# Redesigning a minibinder for a cupin

The target was a cupin from Geminocystaceae.

Target sequence: MAKVQNLFDNLPFLVDGEDFSELLRCENVVIERIVSSDRPYHKIYNQDHHEWIILIEGETQLKIRDDFINLKAGDYLFIAAQTPHQVIKTSPNCIWLAIHIY

Starting binder sequence: QKYNLTSADRARVRAYRRVLHAVVRELMEENPDLPRELYSALGNLGMPRIEALVAAGGTDGDFEALLAELKRRFEREKRRERRRGHYRRRRQ

In silico complex, binder last:
Amino acid sequence: MAKVQNLFDNLPFLVDGEDFSELLRCENVVIERIVSSDRPYHKIYNQDHHEWIILIEGETQLKIRDDFINLKAGDYLFIAAQTPHQVIKTSPNCIWLAIHIY
Amino acid sequence: QKYNLTSADRARVRAYRRVLHAVVRELMEENPDLPRELYSALGNLGMPRIEALVAAGGTDGDFEALLAELKRRFEREKRRERRRGHYRRRRQ
Repeated sequence: MAKVQNLFDNLPFLVDGEDFSELLRCENVVIERIVSSDRPYHKIYNQDHHEWIILIEGETQLKIRDDFINLKAGDYLFIAAQTPHQVIKTSPNCIWLAIHIY
Repeated sequence: QKYNLTSADRARVRAYRRVLHAVVRELMEENPDLPRELYSALGNLGMPRIEALVAAGGTDGDFEALLAELKRRFEREKRRERRRGHYRRRRQ
């Protein structure tokens, strides 16, 4: 029987960094919830796999390659493999859904 | 524990969470000498209580009472941590 879960249940409280929770791992697809504090680590990511992300709640600014992109709740984008990207700014307790495609 | 919250209830939880975060952030700024774990513990203590409060039909006044209790707990933990830190410095 399928179990109903909700993205907003059991949200972590973070003073810095991010929290990652795997929601699904199926074949070449991983889906995770990401909760970001307003103190991001500013790590530059450059993965060998594709990623689709949507901002569920909050506001953020990303740097994707050389472009600065502002996102608000409901905005989504695709980040192709081997594309450097980095969180520049984020409102407190941003909630993301990320789909990793291998 | 998981509760059966409506979408409106979940929005209330998120709104209270933002207030809790602001309160904790203010305490961190006022007390830069305290360990980050203390603030994470305070916030994680508050989060399930917010969920329970909303699930029980609690009011903004009940949330204000929860915040007051968390602040009293913070004051006790702050005093404990400062004694502990002071002792450690003396031993070194």

Nothing here was measured in an experiment: all structures and binding outcomes are computational predictions.

## Step 1: Leu20Ala and Val24Ala

With Leu20Ala and Val24Ala in helix 1, the binder ranked about level with the starting design, which remained the incumbent. Both original side chains rested against the target's Phe13, and both alanines still reached it. Small nonpolar groups apparently sufficed beside this ring.

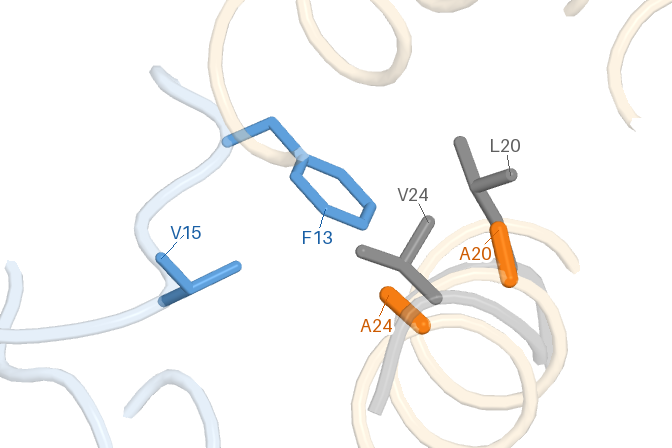
Leu20Ala and Val24Ala are shown with old side chains in gray, new ones in orange, and target Phe13 and Val15 in blue. Throughout, dashed lines are the polar contacts of just the one model drawn; some don't hold up in repeat predictions, and the text doesn't count them.

## Step 2: His21Gln and Lys71Arg

Pairing His21Gln with Lys71Arg left the ranking essentially unchanged, and neither was kept. In helix 1, His21 had lain against target Phe13, Pro92 and Asn93. Glutamine retained the Phe13 contact and hydrogen-bonded to Asn93, perhaps a fair exchange. Position 71, in helix 3, made no lasting target contact with either side chain.

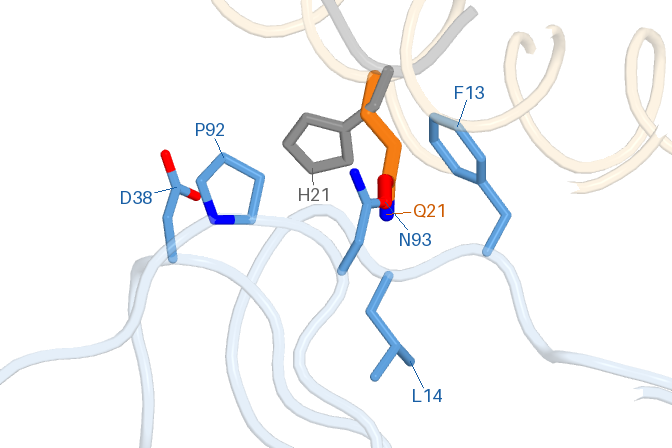
His21Gln is shown beside target Phe13, Pro92 and Asn93.

## Step 3: Arg14Asn and Gly43Leu

Arg14Asn and Gly43Leu together ranked far worse than the incumbent. Arg14, in helix 1, had formed a salt bridge with Glu57 on a target strand, while Gly43, in helix 2, had grazed target Phe13. The altered binder could not be placed reliably on the target, so lost charge and added crowding were only possible explanations.

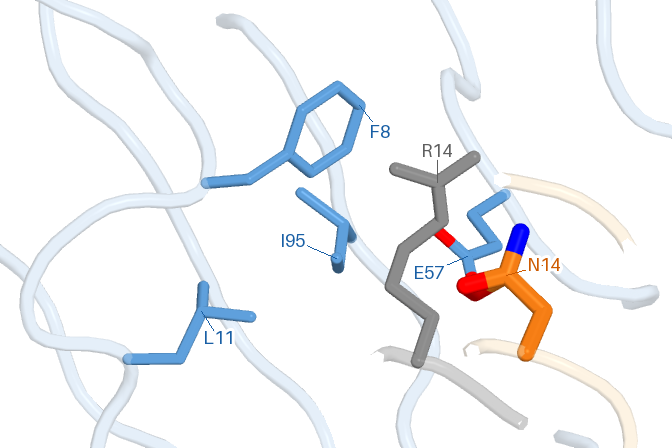
Arg14Asn is shown with target Phe8, Leu11 and Glu57.

## Step 4: Arg17Tyr and Gly43Ala

The combination of Arg17Tyr and Gly43Ala was expected to hurt greatly. From helix 1, Arg17 had touched target Leu11, paired with Glu57 and hydrogen-bonded to Asn93. Tyrosine kept only the Leu11 contact. Ala43 settled against target Phe13, but binder Asn44 lost its hydrogen bond to that residue's backbone. The missing polar interactions plausibly outweighed the extra packing.

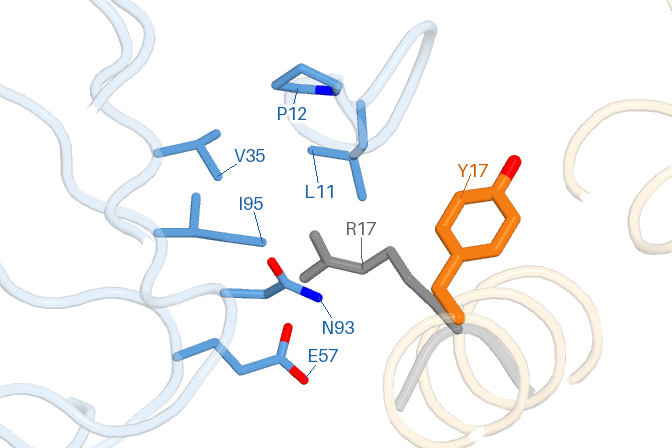
Arg17Tyr is shown among target Leu11, Glu57 and Asn93.

## Step 5: Arg25Trp and Gly43Tyr

Introducing Arg25Trp and Gly43Tyr made the design rank much worse. Arg25, in helix 1, had supplied a salt bridge to target Asp38 and a hydrogen bond to the Val15 backbone. Tryptophan replaced these with packing against target Phe13, Asp38 and Pro92, and Tyr43 also pressed on Phe13. The binder shifted, perhaps to fit the two large rings, and its Arg14 lost the bridge to target Glu57.

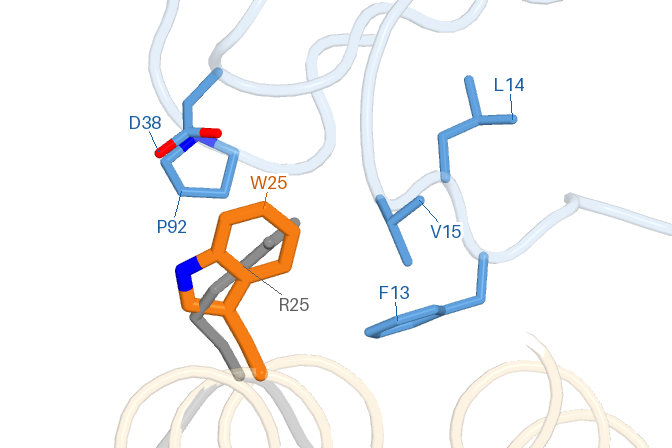
Arg25Trp is shown near target Phe13, Asp38 and Pro92, with the old binder overlaid on the new pose.

## Step 6: Val24Ala and Arg25Phe

Val24Ala with Arg25Phe ranked far below the incumbent. Ala24 still met target Phe13, but Phe25 found no stable partner and could not reproduce arginine's polar bonds. Since Val24Ala had been tolerated in step 1, losing Arg25 was the likelier cause, though it was not tested alone.

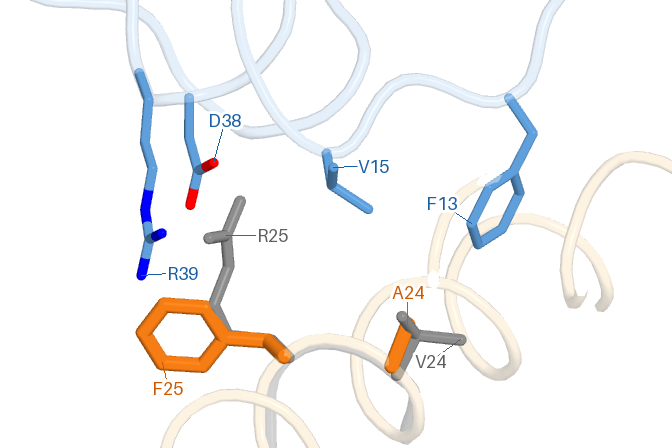
Arg25Phe and Val24Ala are shown with target Phe13, Val15, Asp38 and Arg39.

## Step 7: Val24Leu and Glu51Asp

Val24Leu and Glu51Asp were expected to hurt substantially. Leu24 stayed on target Phe13 while binder Leu20 lost contact with it, suggesting that the larger side chain displaced its neighbor. In helix 2, position 51 merely went from brushing target Asn10 and Leu11 to brushing Phe8. These modest differences did not fully explain so large a drop.

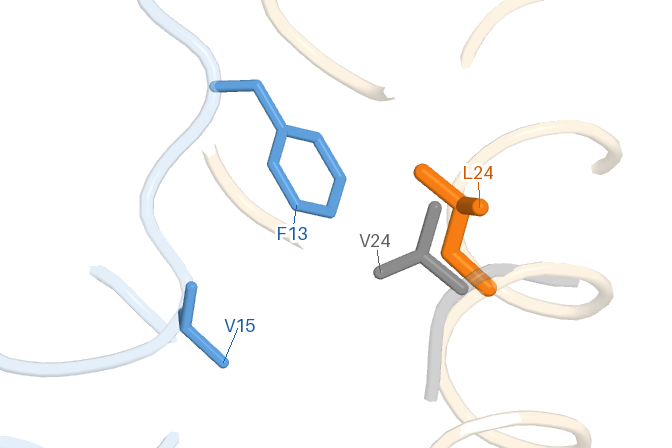
Val24Leu is shown next to target Phe13 and Val15.

## Step 8: Arg14His and Met47Leu

The design carrying Arg14His and Met47Leu ranked much worse. Histidine touched target Phe8 and hydrogen-bonded to Glu57, but this shorter, usually neutral residue made no salt bridge. In helix 2, Met47 had spanned target Leu11 and Phe13, whereas branched leucine reached only Phe13. Binder Arg25 also lost its bond to the target's Val15 backbone. Any of these losses could have contributed.

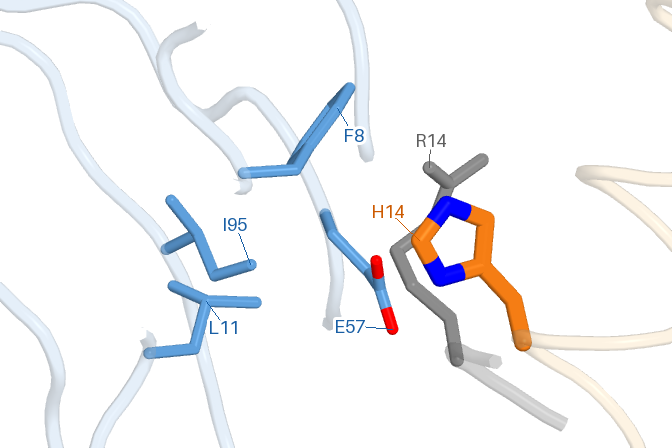
Arg14His is shown beside target Phe8, Leu11 and Glu57.

## Step 9: Lys2Leu and His21Leu

Lys2Leu plus His21Leu was expected to make little difference, so the incumbent stayed. In the binder's opening loop, position 2 gave up a hydrogen bond to the target's Val4 backbone. Leu21 preserved packing against target Phe13 and Asn93, though not Pro92. Together with step 2, this suggested that position 21 accepted either polar or nonpolar side chains.

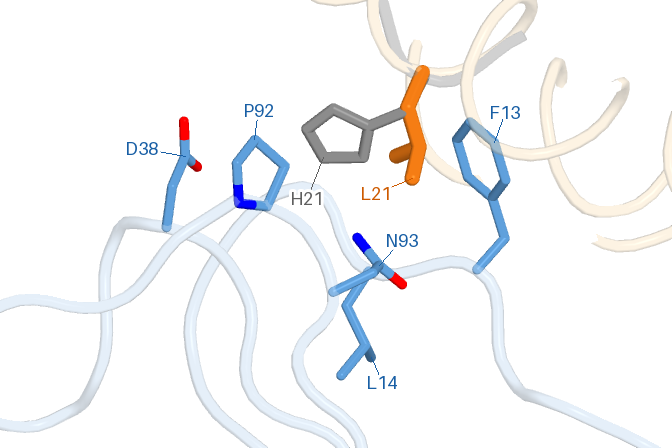
His21Leu is shown with target Phe13, Pro92 and Asn93.

## Step 10: Arg17Ser and Glu51His

With Arg17Ser and Glu51His, the binder ranked worse. Serine, probably too short for this site, only skimmed target Asn93 and lost arginine's hydrogen bond there, along with the Glu57 bridge and Leu11 packing. His51 offered little in return, making only glancing contact with target Asn10.

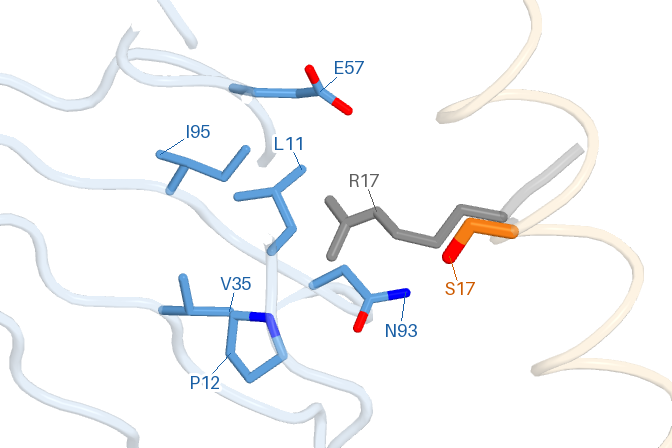
Arg17Ser is shown near target Leu11, Glu57 and Asn93.

## Step 11: His21Gln and Pro48Asp

His21Gln and Pro48Asp ranked better, and both passed into a new incumbent. Gln21 lay against target Phe13 and Pro92, without histidine's Asn93 contact. Position 48, in helix 2, had no persistent target contact before or after, so the interface offered no clear explanation. Removing a proline may have steadied the helix, which would fit the neutral result with His21Gln in step 2, but Pro48Asp was never tried alone.

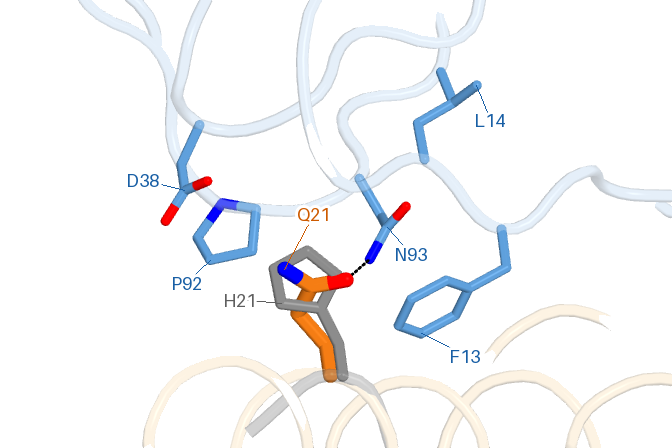
His21Gln is shown alongside target Phe13, Pro92 and Asn93.

## Step 12: Arg17Tyr and Val24Leu

Against the new incumbent, Arg17Tyr with Val24Leu ranked far worse. Tyrosine kept the hydrogen bond that Arg17 now made to the target's Pro12 backbone and touched Phe13 and Asn93, but lost the Leu11 packing and Asn93 hydrogen bond. Leu24 remained on target Phe13. Despite new contacts elsewhere, the result echoed steps 4 and 7, suggesting a poor fit for one or both replacements.

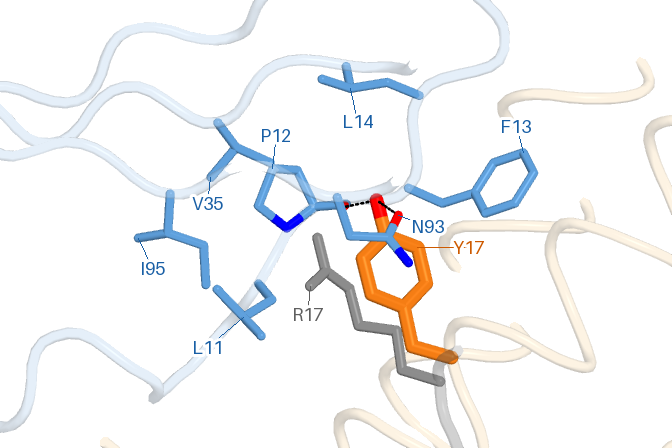
Arg17Tyr is shown with target Leu11, Pro12, Phe13 and Asn93.

## Step 13: Arg14Asn and Met47Glu

Together, Arg14Asn and Met47Glu were expected to hurt severely. In the incumbent, Arg14 lay along target Phe8 and Leu11 and bridged to Glu57, while Met47 covered target Phe13. No trustworthy arrangement emerged for the altered complex. Removing the bridge and putting a charge beside an aromatic ring were both plausible costs.

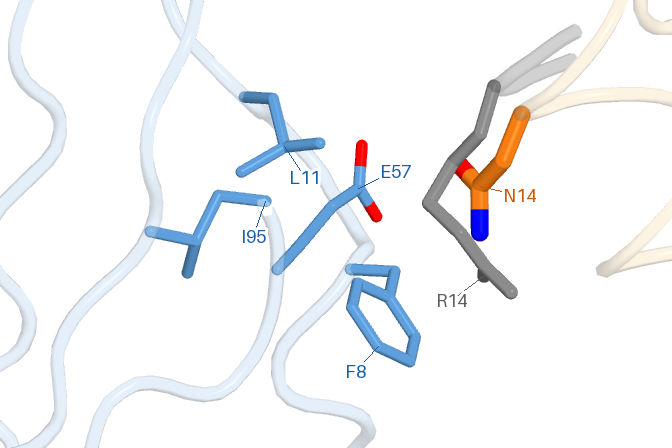
Arg14Asn is shown near target Phe8, Leu11 and Glu57.

## Step 14: Arg10Asn and Arg18Tyr

The helix 1 changes Arg10Asn and Arg18Tyr ranked worse. Arg10 had rested on target Asn6 and Phe8 and paired with Asp9, but its replacement scarcely reached Asn6. Tyr18 traded a salt bridge with target Glu57 for packing on Pro92. Losing positive partners for two acidic target residues probably accounted for the decline.

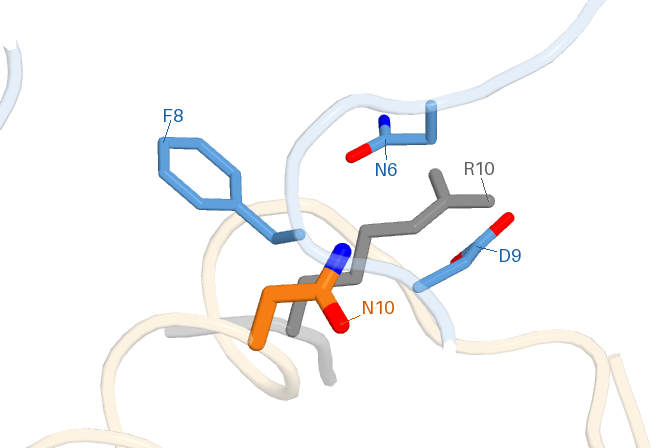
Arg10Asn is shown beside target Asn6, Phe8 and Asp9.

## Step 15: Ser40Gln and His86Arg

Ser40Gln and His86Arg were expected to help, and both were carried forward. In helix 2, Ser40 had hardly reached target Val15. The longer glutamine packed against it and hydrogen-bonded to the backbones of Phe13 and Val15, while binder Asn44 gave up its own Phe13 bond. An amide can both donate and accept hydrogen bonds, which suits an exposed loop backbone. Position 86, in helix 3, still had no steady target contact, making Gln40 the likelier, though unproven, contributor.

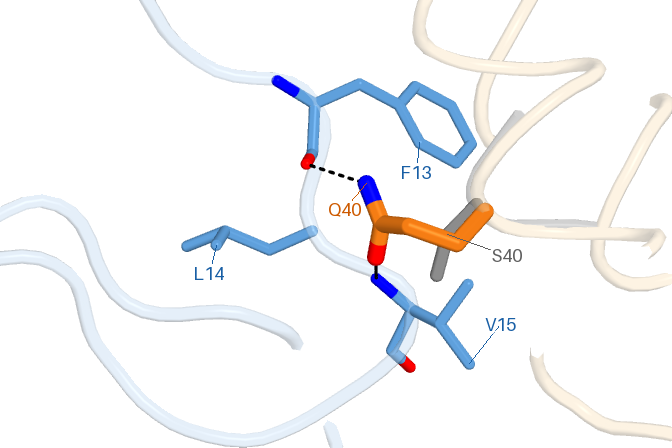
Ser40Gln is shown with target Phe13, Leu14 and Val15.

## Step 16: Met28Glu and Glu51Tyr

Adding Met28Glu and Glu51Tyr gave a design that ranked better and became the incumbent. In helix 1, position 28 exchanged packing on target Val15 for a salt bridge with Arg39. Where Glu51 had only brushed the target loop, Tyr51 lay against Asp9 and Asn10 and hydrogen-bonded to the backbones of Phe8, Asn10 and Leu11. Tyrosine offers both a broad ring and a hydroxyl for such a site, but either change could have driven the gain.

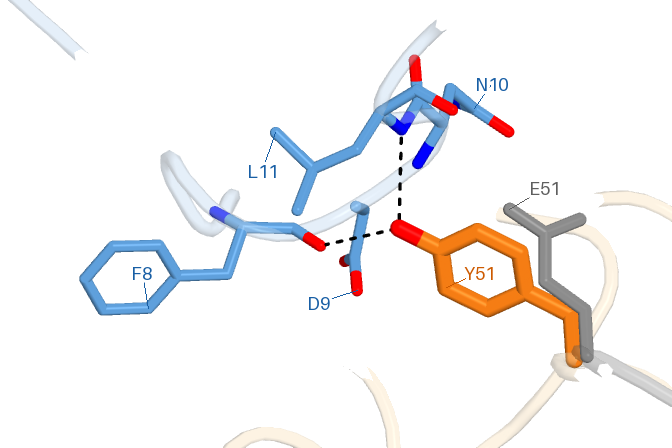
Glu51Tyr is shown beside target Phe8, Asp9, Asn10 and Leu11.

## The final design

The best design came from step 16 and ranked far better than the start. It carried His21Gln, Met28Glu, Ser40Gln, Pro48Asp, Glu51Tyr and His86Arg, and its interface was predicted with confidence.

Final sequence: QKYNLTSADRARVRAYRRVLQAVVRELEEENPDLPRELYQALGNLGMDRIYALVAAGGTDGDFEALLAELKRRFEREKRRERRRGRYRRRRQ

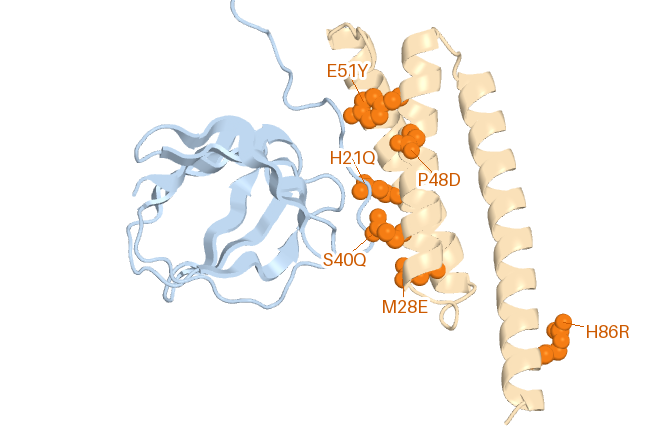
The final complex is shown with the target in pale blue, the binder in pale orange and the changed side chains as orange spheres.

## What this target wants from a binder

The predictions favored long, positive side chains along helix 1. Binder Arg10 paired with target Asp9, Arg14 and Arg18 with target Glu57, and Arg25 with target Asp38, while Arg17 ended up against the target's Leu11 and Pro12 backbone. Every design that replaced one of these arginines ranked worse, although each carried two changes. The target's Arg39 offered a partner for the opposite charge, binder Glu28.

Around target Phe13, the favored binder residues were Leu20, Gln21, Val24 and Met47. Alanines were tolerated at 20 and 24, as was histidine or leucine at 21. From helix 2, the better designs reached the target's loop backbone with Gln40 and Tyr51, side chains that both pack and hydrogen-bond, and they no longer had a proline at 48.

The predictions argued chiefly against trading the interface arginines for short or aromatic residues. Leucine at 24, anything tried in place of Gly43, and replacements for Met47 also appeared only in much worse designs, though their individual effects were never separated from those of their partner changes.